Variants of a minibinder against the bacterial ferric uptake regulation protein

The target was the bacterial ferric uptake regulation protein.

Target sequence: MSETFIPKFYGYLKERGLKWTPERKKVFEEAFNIQGHFEAEDLAYRLRKKGSRVSKATVYRTLPILVKAGLIKEAIHGEKRLCYECVREGERHDHLICLKCGEIVEFKKSSLRKIEEEICRENQFEPQKVLIEIFGYCKKCQ

Starting binder sequence: GRLYLAARRRVDMFMEPLLQAAYRLARRDPDDDDPALVELFDRFDRQDRAFERVLDRIRELEARQ

In silico complex, binder last:
């Protein structure tokens, strides 16, 4: 689960000139083991229970980096406490689908999102879900 | 035990608003390692470790009961 997101976090830190540390890695990995929402204290507690030496201060320093990186999102639900939830890439799946053998290739293209947004704006349409599937024949089935 | 959990709760209640304030300062520009902000978190790190040592001692003493 977390192996897909580790390169993303490392790349973000490298691009911004921020240090990749064992402590930041541990905070990130533990956050991505939590299903649903959590508070910073929940994350700190889980790390302490596992015998980690990561301090609460490190947790509170790392969380805003994860938010800025788009790896987790904040939620403030009318209470004064901040809650977080991991952003998981399984929320949208665009596919190339082979009609002959059924091969499925997942893709992600940011320029498509701009086009989708423009189409919706031009038609005063509020999208709730977008899926793009392209049906055709893979290299082997041509 | 109960004494350890009560002490833990009090330490957490004391520290949490301070750490949340530090979080809000860091949230303004998370990519900036401003030396003043680094020093602030270093100070919180030292305080947190001191509290953990006290709490561990309480837990050890309570476990002897």
């Amino acid at each position: 689960m977390s192996e897909t997101f580790i390169p993303k976090f490392y790349g973000y830190l490298k691009e911004r000139g921020l240090k990749w540390t064992p402590e930041r890695k541990k905070v990130f990995e533990e956050a991505f083991n939590i299903q649903g929402h959590f508070e910073a204290e929940d994350l700190a507690y889980r790390l302490r229970k596992k015998g980690s030496r990561v301090s609460k201060a490190t947790v509170y320093r790392t969380l805003p980096i994860l938010v800025k990186a788009g790896l987790i999102k904040e939620a403030i639900h009318g209470e004064k406490r901040l809650c977080y939830e991991c952003v998981r890439e399984g929320e949208r799946h665009d596919h190339l689908i082979c009609l002959k053998c059924g091969e499925i290739v997942e893709f992600k293209k940011s320029s498509l999102r701009k086009i989708e947004e423009e189409i919706c704006r031009e038609n005063q349409f509020e999208p709730q879900k977008v899926l793009i599937e392209i049906f055709g024949y893979c290299k082997k089935c041509q | 035990g109960r004494l350890y959990l009560a002490a833990r709760r009090r330490v957490d209640m004391f520290m949490e608003p301070l750490l949340q304030a530090a979080y809000r300062l860091a949230r303004r520009d998370p990519d900036d390692d401003d030396p003043a902000l680094v020093e602030l978190f270093d100070r919180f790190d030292r305080q947190d470790r001191a509290f953990e040592r006290v709490l561990d001692r309480i837990r050890e003493l309570e476990a002897r009961q």

Nothing here was measured; every structure and every effect on binding is a prediction.

1. Asp29Ser, in the loop between the binder's helices, gave a mutant expected to be a stronger binder than the start. Aspartate had only grazed target Lys68, whereas Ser29 and nearby binder Ala26 both hydrogen-bonded to it through their backbones. Binder Pro30 lost contacts while binder Asp32 reached target Tyr12, suggesting that the small, neutral serine let the loop settle differently. This mutant became the baseline.

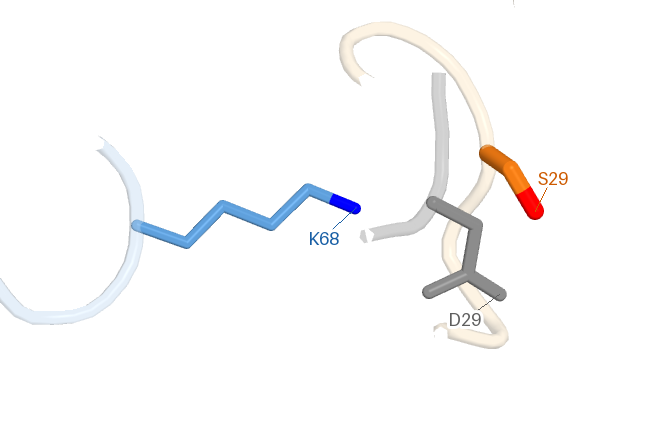
Asp29Ser beside target Lys68, with the old side chain in gray, the new one in orange and the target in blue. The close-ups each come from a single predicted structure, whose polar contacts are dashed; some don't hold up in repeat predictions, and the text doesn't count them.

2. With Glu16Arg in helix 1 and Val38Thr in helix 2, the mutant was expected to be a stronger binder than the baseline. Glutamate had sat near the negative charge of target Glu41, and arginine lay against that residue instead. Position 38 barely reached target Arg61 either way. Relief of repulsion was the likelier explanation, though neither substitution was tested alone. Both were carried forward.

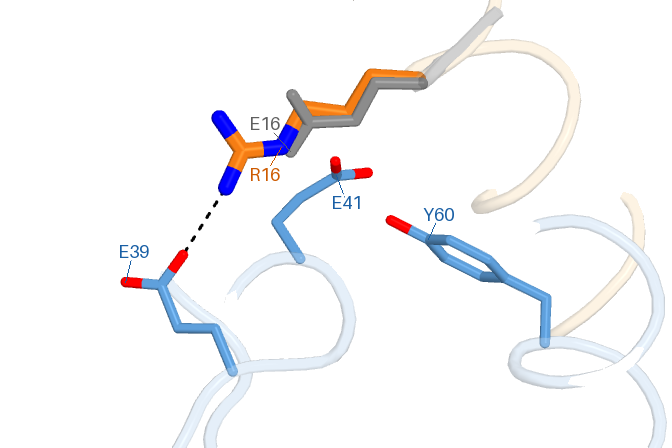
Glu16Arg with target Glu39, Glu41 and Tyr60.

3. A weaker binder was expected from Arg27Tyr, in helix 1. Arginine had rested against target Pro64 and Val67 and formed a salt bridge with target Glu74. Tyrosine still touched Val67 and Glu74 and gained a backbone hydrogen bond to target Lys68, but lost the bridge and the Pro64 contact. A rigid ring may have fitted this surface less well than a flexible chain. The baseline stood.

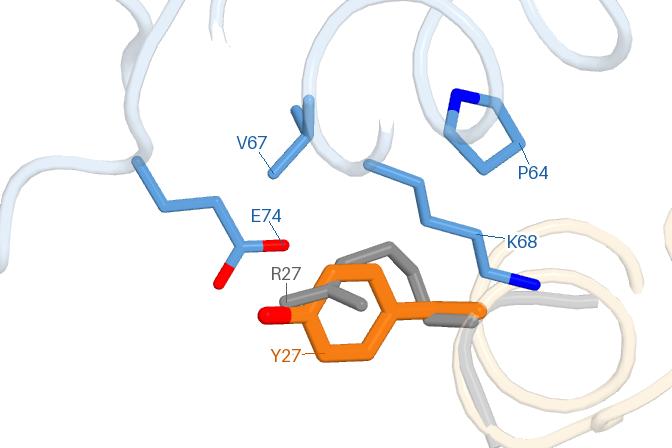
Arg27Tyr with target Pro64, Val67, Lys68 and Glu74.

4. Leu19Glu with Tyr23Lys, both in helix 1, was expected to make a much weaker binder. Leucine had nestled against target Lys56, Ala57 and Tyr60, and tyrosine against target Leu63, Pro64, Leu82 and Tyr84. The binder shifted, with Glu19 pairing with target Lys56 but lying near target Glu41, and Lys23 leaving the tyrosine's site to pair with Glu41. The new salt bridges apparently could not repay the lost hydrophobic packing, and the pair was dropped.

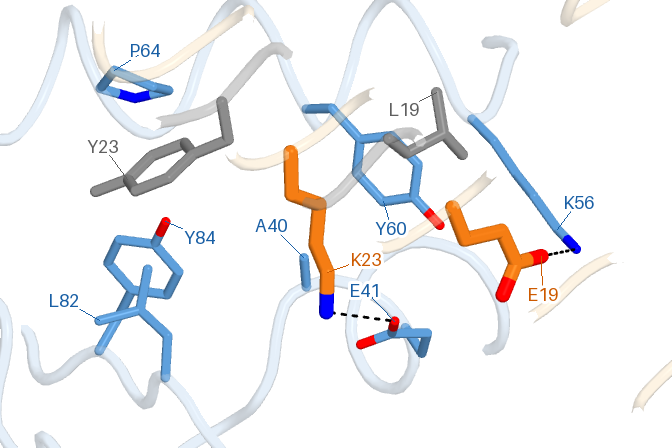
Leu19Glu and Tyr23Lys with target residues including Glu41, Lys56, Tyr60, Pro64 and Tyr84.

5. The helix 2 mutant carrying Phe41Asn and Asp45Tyr was expected to be a far weaker binder. In the baseline, Phe41 lay against target Tyr60 and Arg61, and Asp45 hydrogen-bonded to target Ser55. The mutant could not be placed reliably on the target, so lost aromatic packing and crowding near Ser55 were only possible explanations. Neither substitution was kept.

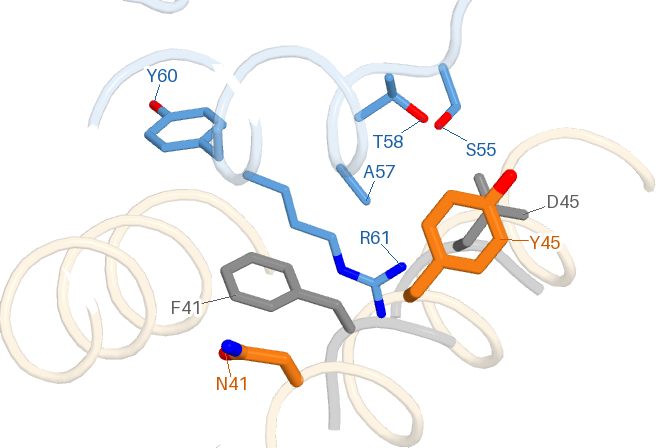
Phe41Asn and Asp45Tyr with target Ser55, Ala57, Thr58, Tyr60 and Arg61.

6. At the same positions, Phe41Glu and Asp45Met also gave a mutant expected to be a much weaker binder. Its position on the target was again uncertain. In chemical terms, it put a charge where a nonpolar ring had packed and a largely nonpolar chain where a hydrogen bond had formed. Either could have been costly, and the baseline was unchanged.

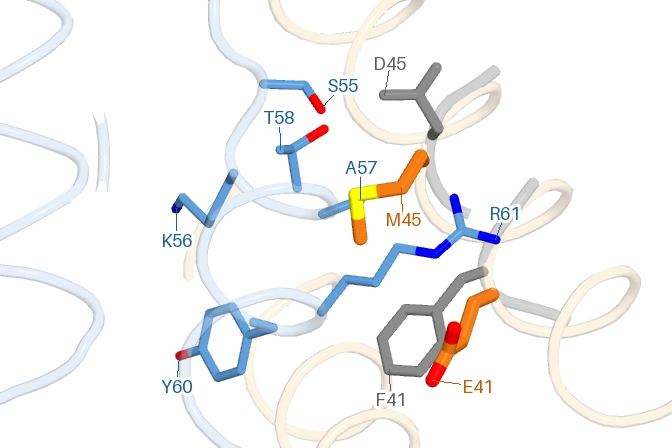
Phe41Glu and Asp45Met, overlaid on the baseline's pose, with target residues including Ser55, Tyr60 and Arg61.

7. Combining Tyr23Arg and Arg27Thr in helix 1 was expected to yield a far weaker binder. The substitutions removed the ring that had filled the target's Leu63, Pro64, Leu82 and Tyr84 patch, along with both side chains that had bonded to target Glu74. No dependable model of the complex emerged. The result was consistent with a need for Tyr23, without isolating it, and the mutant was set aside.

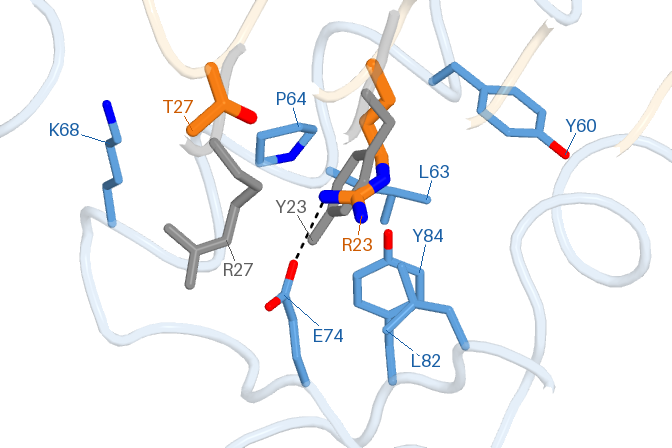
Tyr23Arg and Arg27Thr with target residues including Leu63, Pro64, Glu74, Leu82 and Tyr84.

8. The mutant with Arg8Asp and Arg16His in helix 1 was expected to be a much weaker binder. Arg8 had leaned against target Arg48 despite their like charges, and the shorter aspartate held no lasting contact. His16 hydrogen-bonded to target Glu41 and Tyr60, but would be mostly neutral. Lost reach at position 8 or lost positive charge at 16 may have outweighed those bonds, and both arginines stayed.

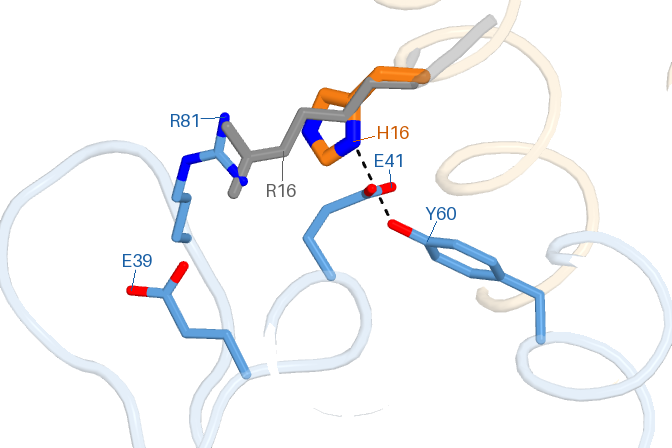
Binder Arg16His with target Glu39, Glu41, Tyr60 and Arg81.

9. Phe41Tyr, in helix 2, was expected to produce a far weaker binder. The ring kept its contact with target Arg61 but lost target Tyr60, and a new salt bridge from binder Arg16 to target Glu41 did not compensate. Since only a hydroxyl had been added, the site probably had little tolerance for extra bulk or polarity. Phenylalanine was retained.

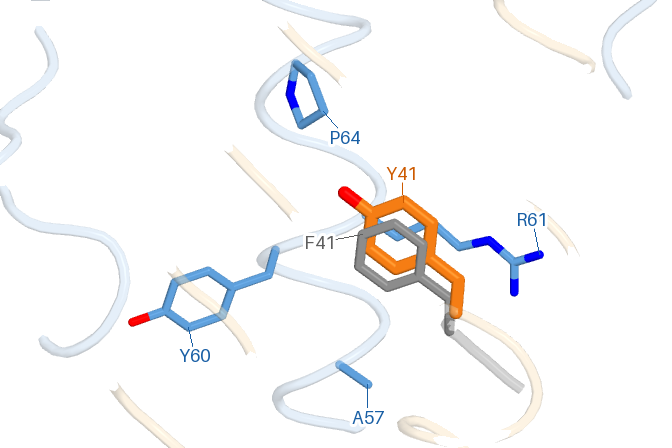
Phe41Tyr with target Ala57, Tyr60, Arg61 and Pro64.

10. From Leu19Val, in helix 1, a much weaker binder was expected. No trustworthy binding geometry was found. Valine is hydrophobic but shorter and less favorable in a helix, so it may have failed to reach across target Lys56, Ala57 and Tyr60 as leucine had. The baseline kept Leu19.

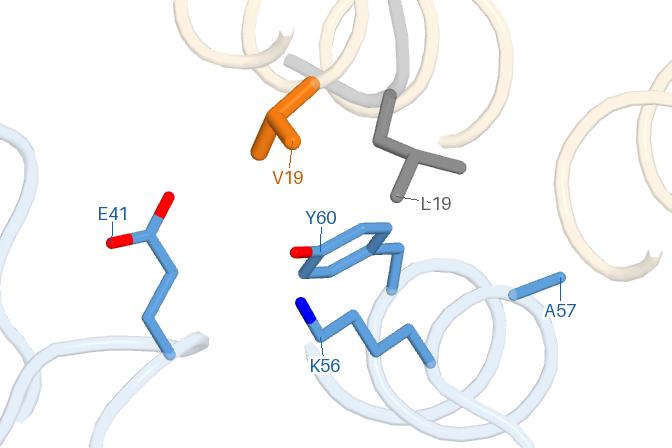
Leu19Val with target Glu41, Lys56, Ala57 and Tyr60.

11. Asp33Asn in the loop and Phe44Leu in helix 2 together gave a mutant expected to be a stronger binder. Aspartate had only skimmed target Gly17 and Leu18, whereas asparagine, whose amide can donate as well as accept, hydrogen-bonded to the backbone of target Arg16. Position 44 remained marginal to target Ala57, although binder Asp48 gained a bond to that residue's backbone. Either substitution could have contributed, and both entered the baseline.

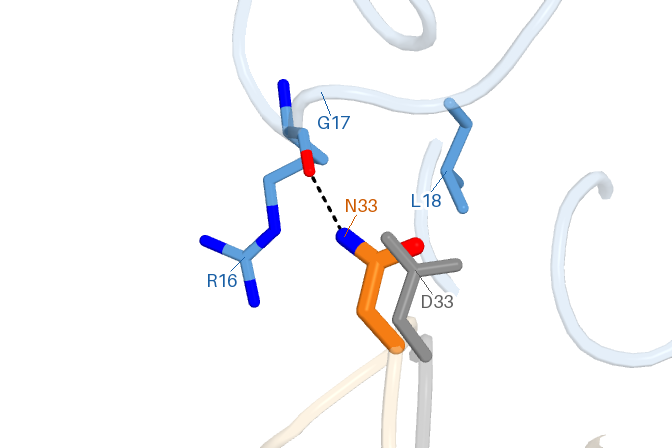
Asp33Asn with target Arg16, Gly17 and Leu18.

12. With Asn33Tyr in the loop and Asp42Glu in helix 2, a weaker binder was expected. Tyrosine lay against target Gly17 but gave up the hydrogen bond to the backbone of target Arg16. Asp42 had formed a salt bridge with target Arg61, which glutamate failed to keep despite having the same charge. Both polar contacts seemed sensitive to side-chain geometry, and the pair was not adopted.

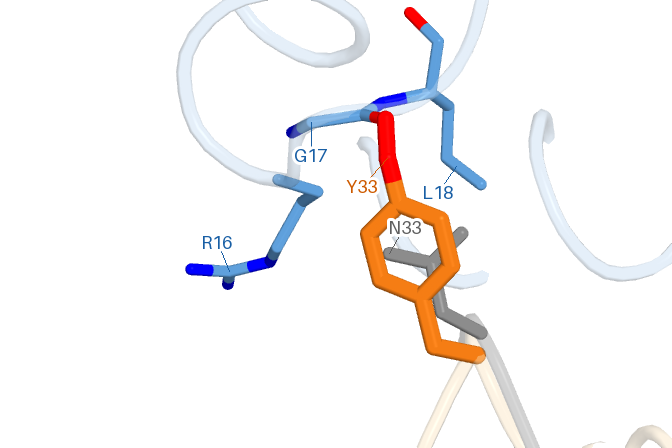
Asn33Tyr with target Arg16, Gly17 and Leu18.

13. Asp45Glu and Asp48Met, in helix 2, were expected to make a weaker binder. Glu45 kept the bond to target Ser55 and added bonds to target Thr58. Methionine, however, could not replace the hydrogen bonds from Asp48 to the backbone of target Lys56 and Ala57, and binder Arg49 lost hold of target Arg53 and Ser55. Those losses plausibly outweighed the gains, and both aspartates remained.

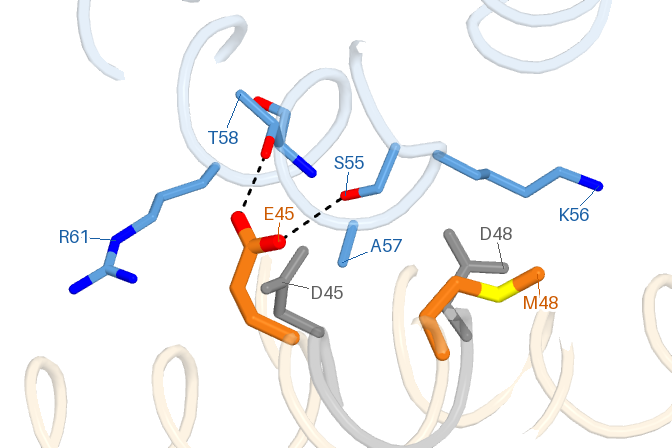
Asp45Glu and Asp48Met with target Ser55, Lys56, Ala57, Thr58 and Arg61.

14. The loop mutant Pro30Tyr was expected to bind about as well as the baseline. Proline had scarcely touched target Arg16, and tyrosine hydrogen-bonded to it through the binder's backbone. The side chain itself appeared to contribute little, and proline stayed.

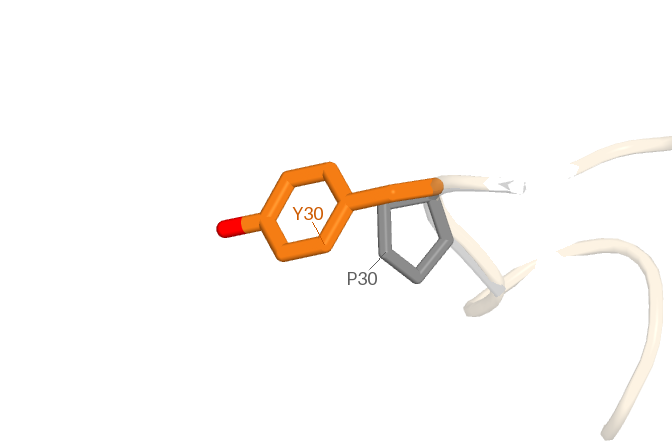
Pro30Tyr, with no target residue near enough to be drawn.

15. Ser29Asp in the loop, paired with Asp48His in helix 2, was expected to give a much weaker binder. Asp29 kept the backbone bond to target Lys68, but binder Asn33 lost its bond to target Arg16. Histidine still touched target Lys56 without hydrogen-bonding to the backbone there. Serine had already been favored over aspartate at position 29, so the cost may have been shared. Neither substitution was kept.

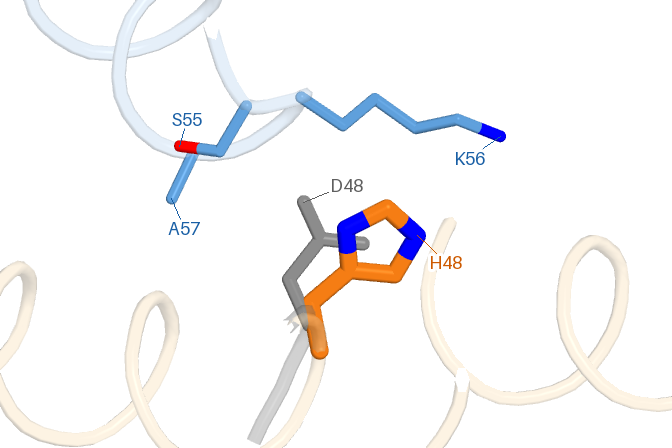
Asp48His with target Ser55, Lys56 and Ala57.

16. Arg27Met, in helix 1, was expected to be neither an appreciably stronger nor a weaker binder. Methionine preserved the contacts with target Pro64 and Val67 while giving up the salt bridge to target Glu74. Set beside Arg27Tyr, this suggested that a flexible chain across that nonpolar surface mattered more than charge. The baseline kept arginine.

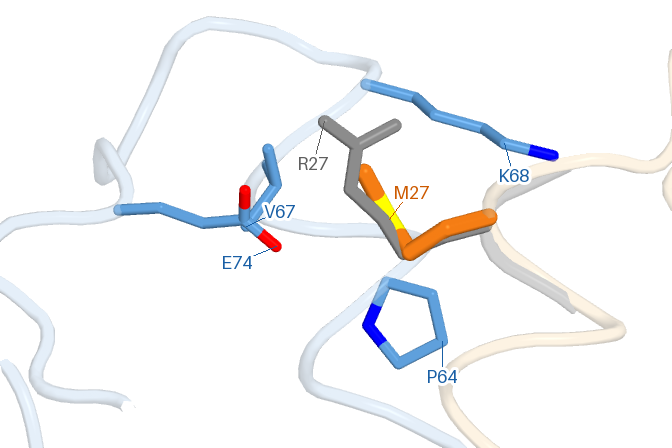
Arg27Met with target Pro64, Val67, Lys68 and Glu74.

The best design overall was mutant 11, carrying Glu16Arg, Asp29Ser, Asp33Asn, Val38Thr and Phe44Leu. It was expected to be a much stronger binder than the start, and its interface was modelled with confidence.

Final binder sequence: GRLYLAARRRVDMFMRPLLQAAYRLARRSPDDNDPALTELFDRLDRQDRAFERVLDRIRELEARQ

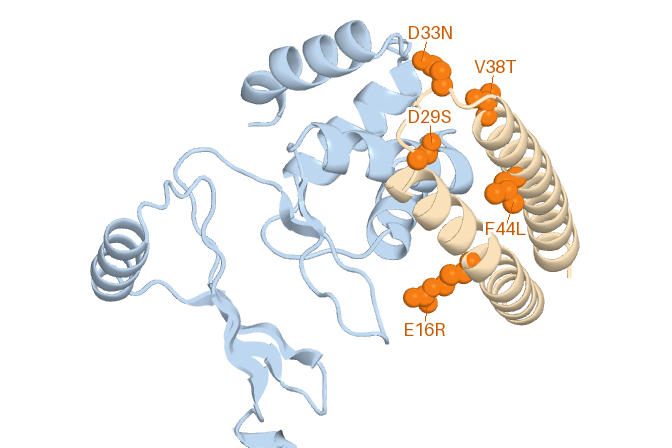
The final complex, with the target in pale blue, the binder in pale orange and the side chains that differ from the start as orange spheres.

Against this target, the predictions favored a closely fitted hydrophobic center: binder Leu19 and Phe41 around target Tyr60, and binder Tyr23 against target Leu63, Pro64, Leu82 and Tyr84. Even valine at 19 or tyrosine at 41 was heavily penalized, as were all pairs that put a charge into this center. Binder position 27 suited a long, flexible chain, charged or not, better than a ring.

Around that center, mostly on the evidence of paired substitutions, the predictions favored arginine at binder positions 8 and 16, with no acid facing target Glu41. They preferred the neutral, polar Ser29 and Asn33 in the binder's loop, and short aspartates at binder positions 42, 45 and 48 to meet target Arg61, Ser55 and the backbone of Lys56 and Ala57. Every mutant that put a larger side chain in place of one of those aspartates was predicted to bind more weakly.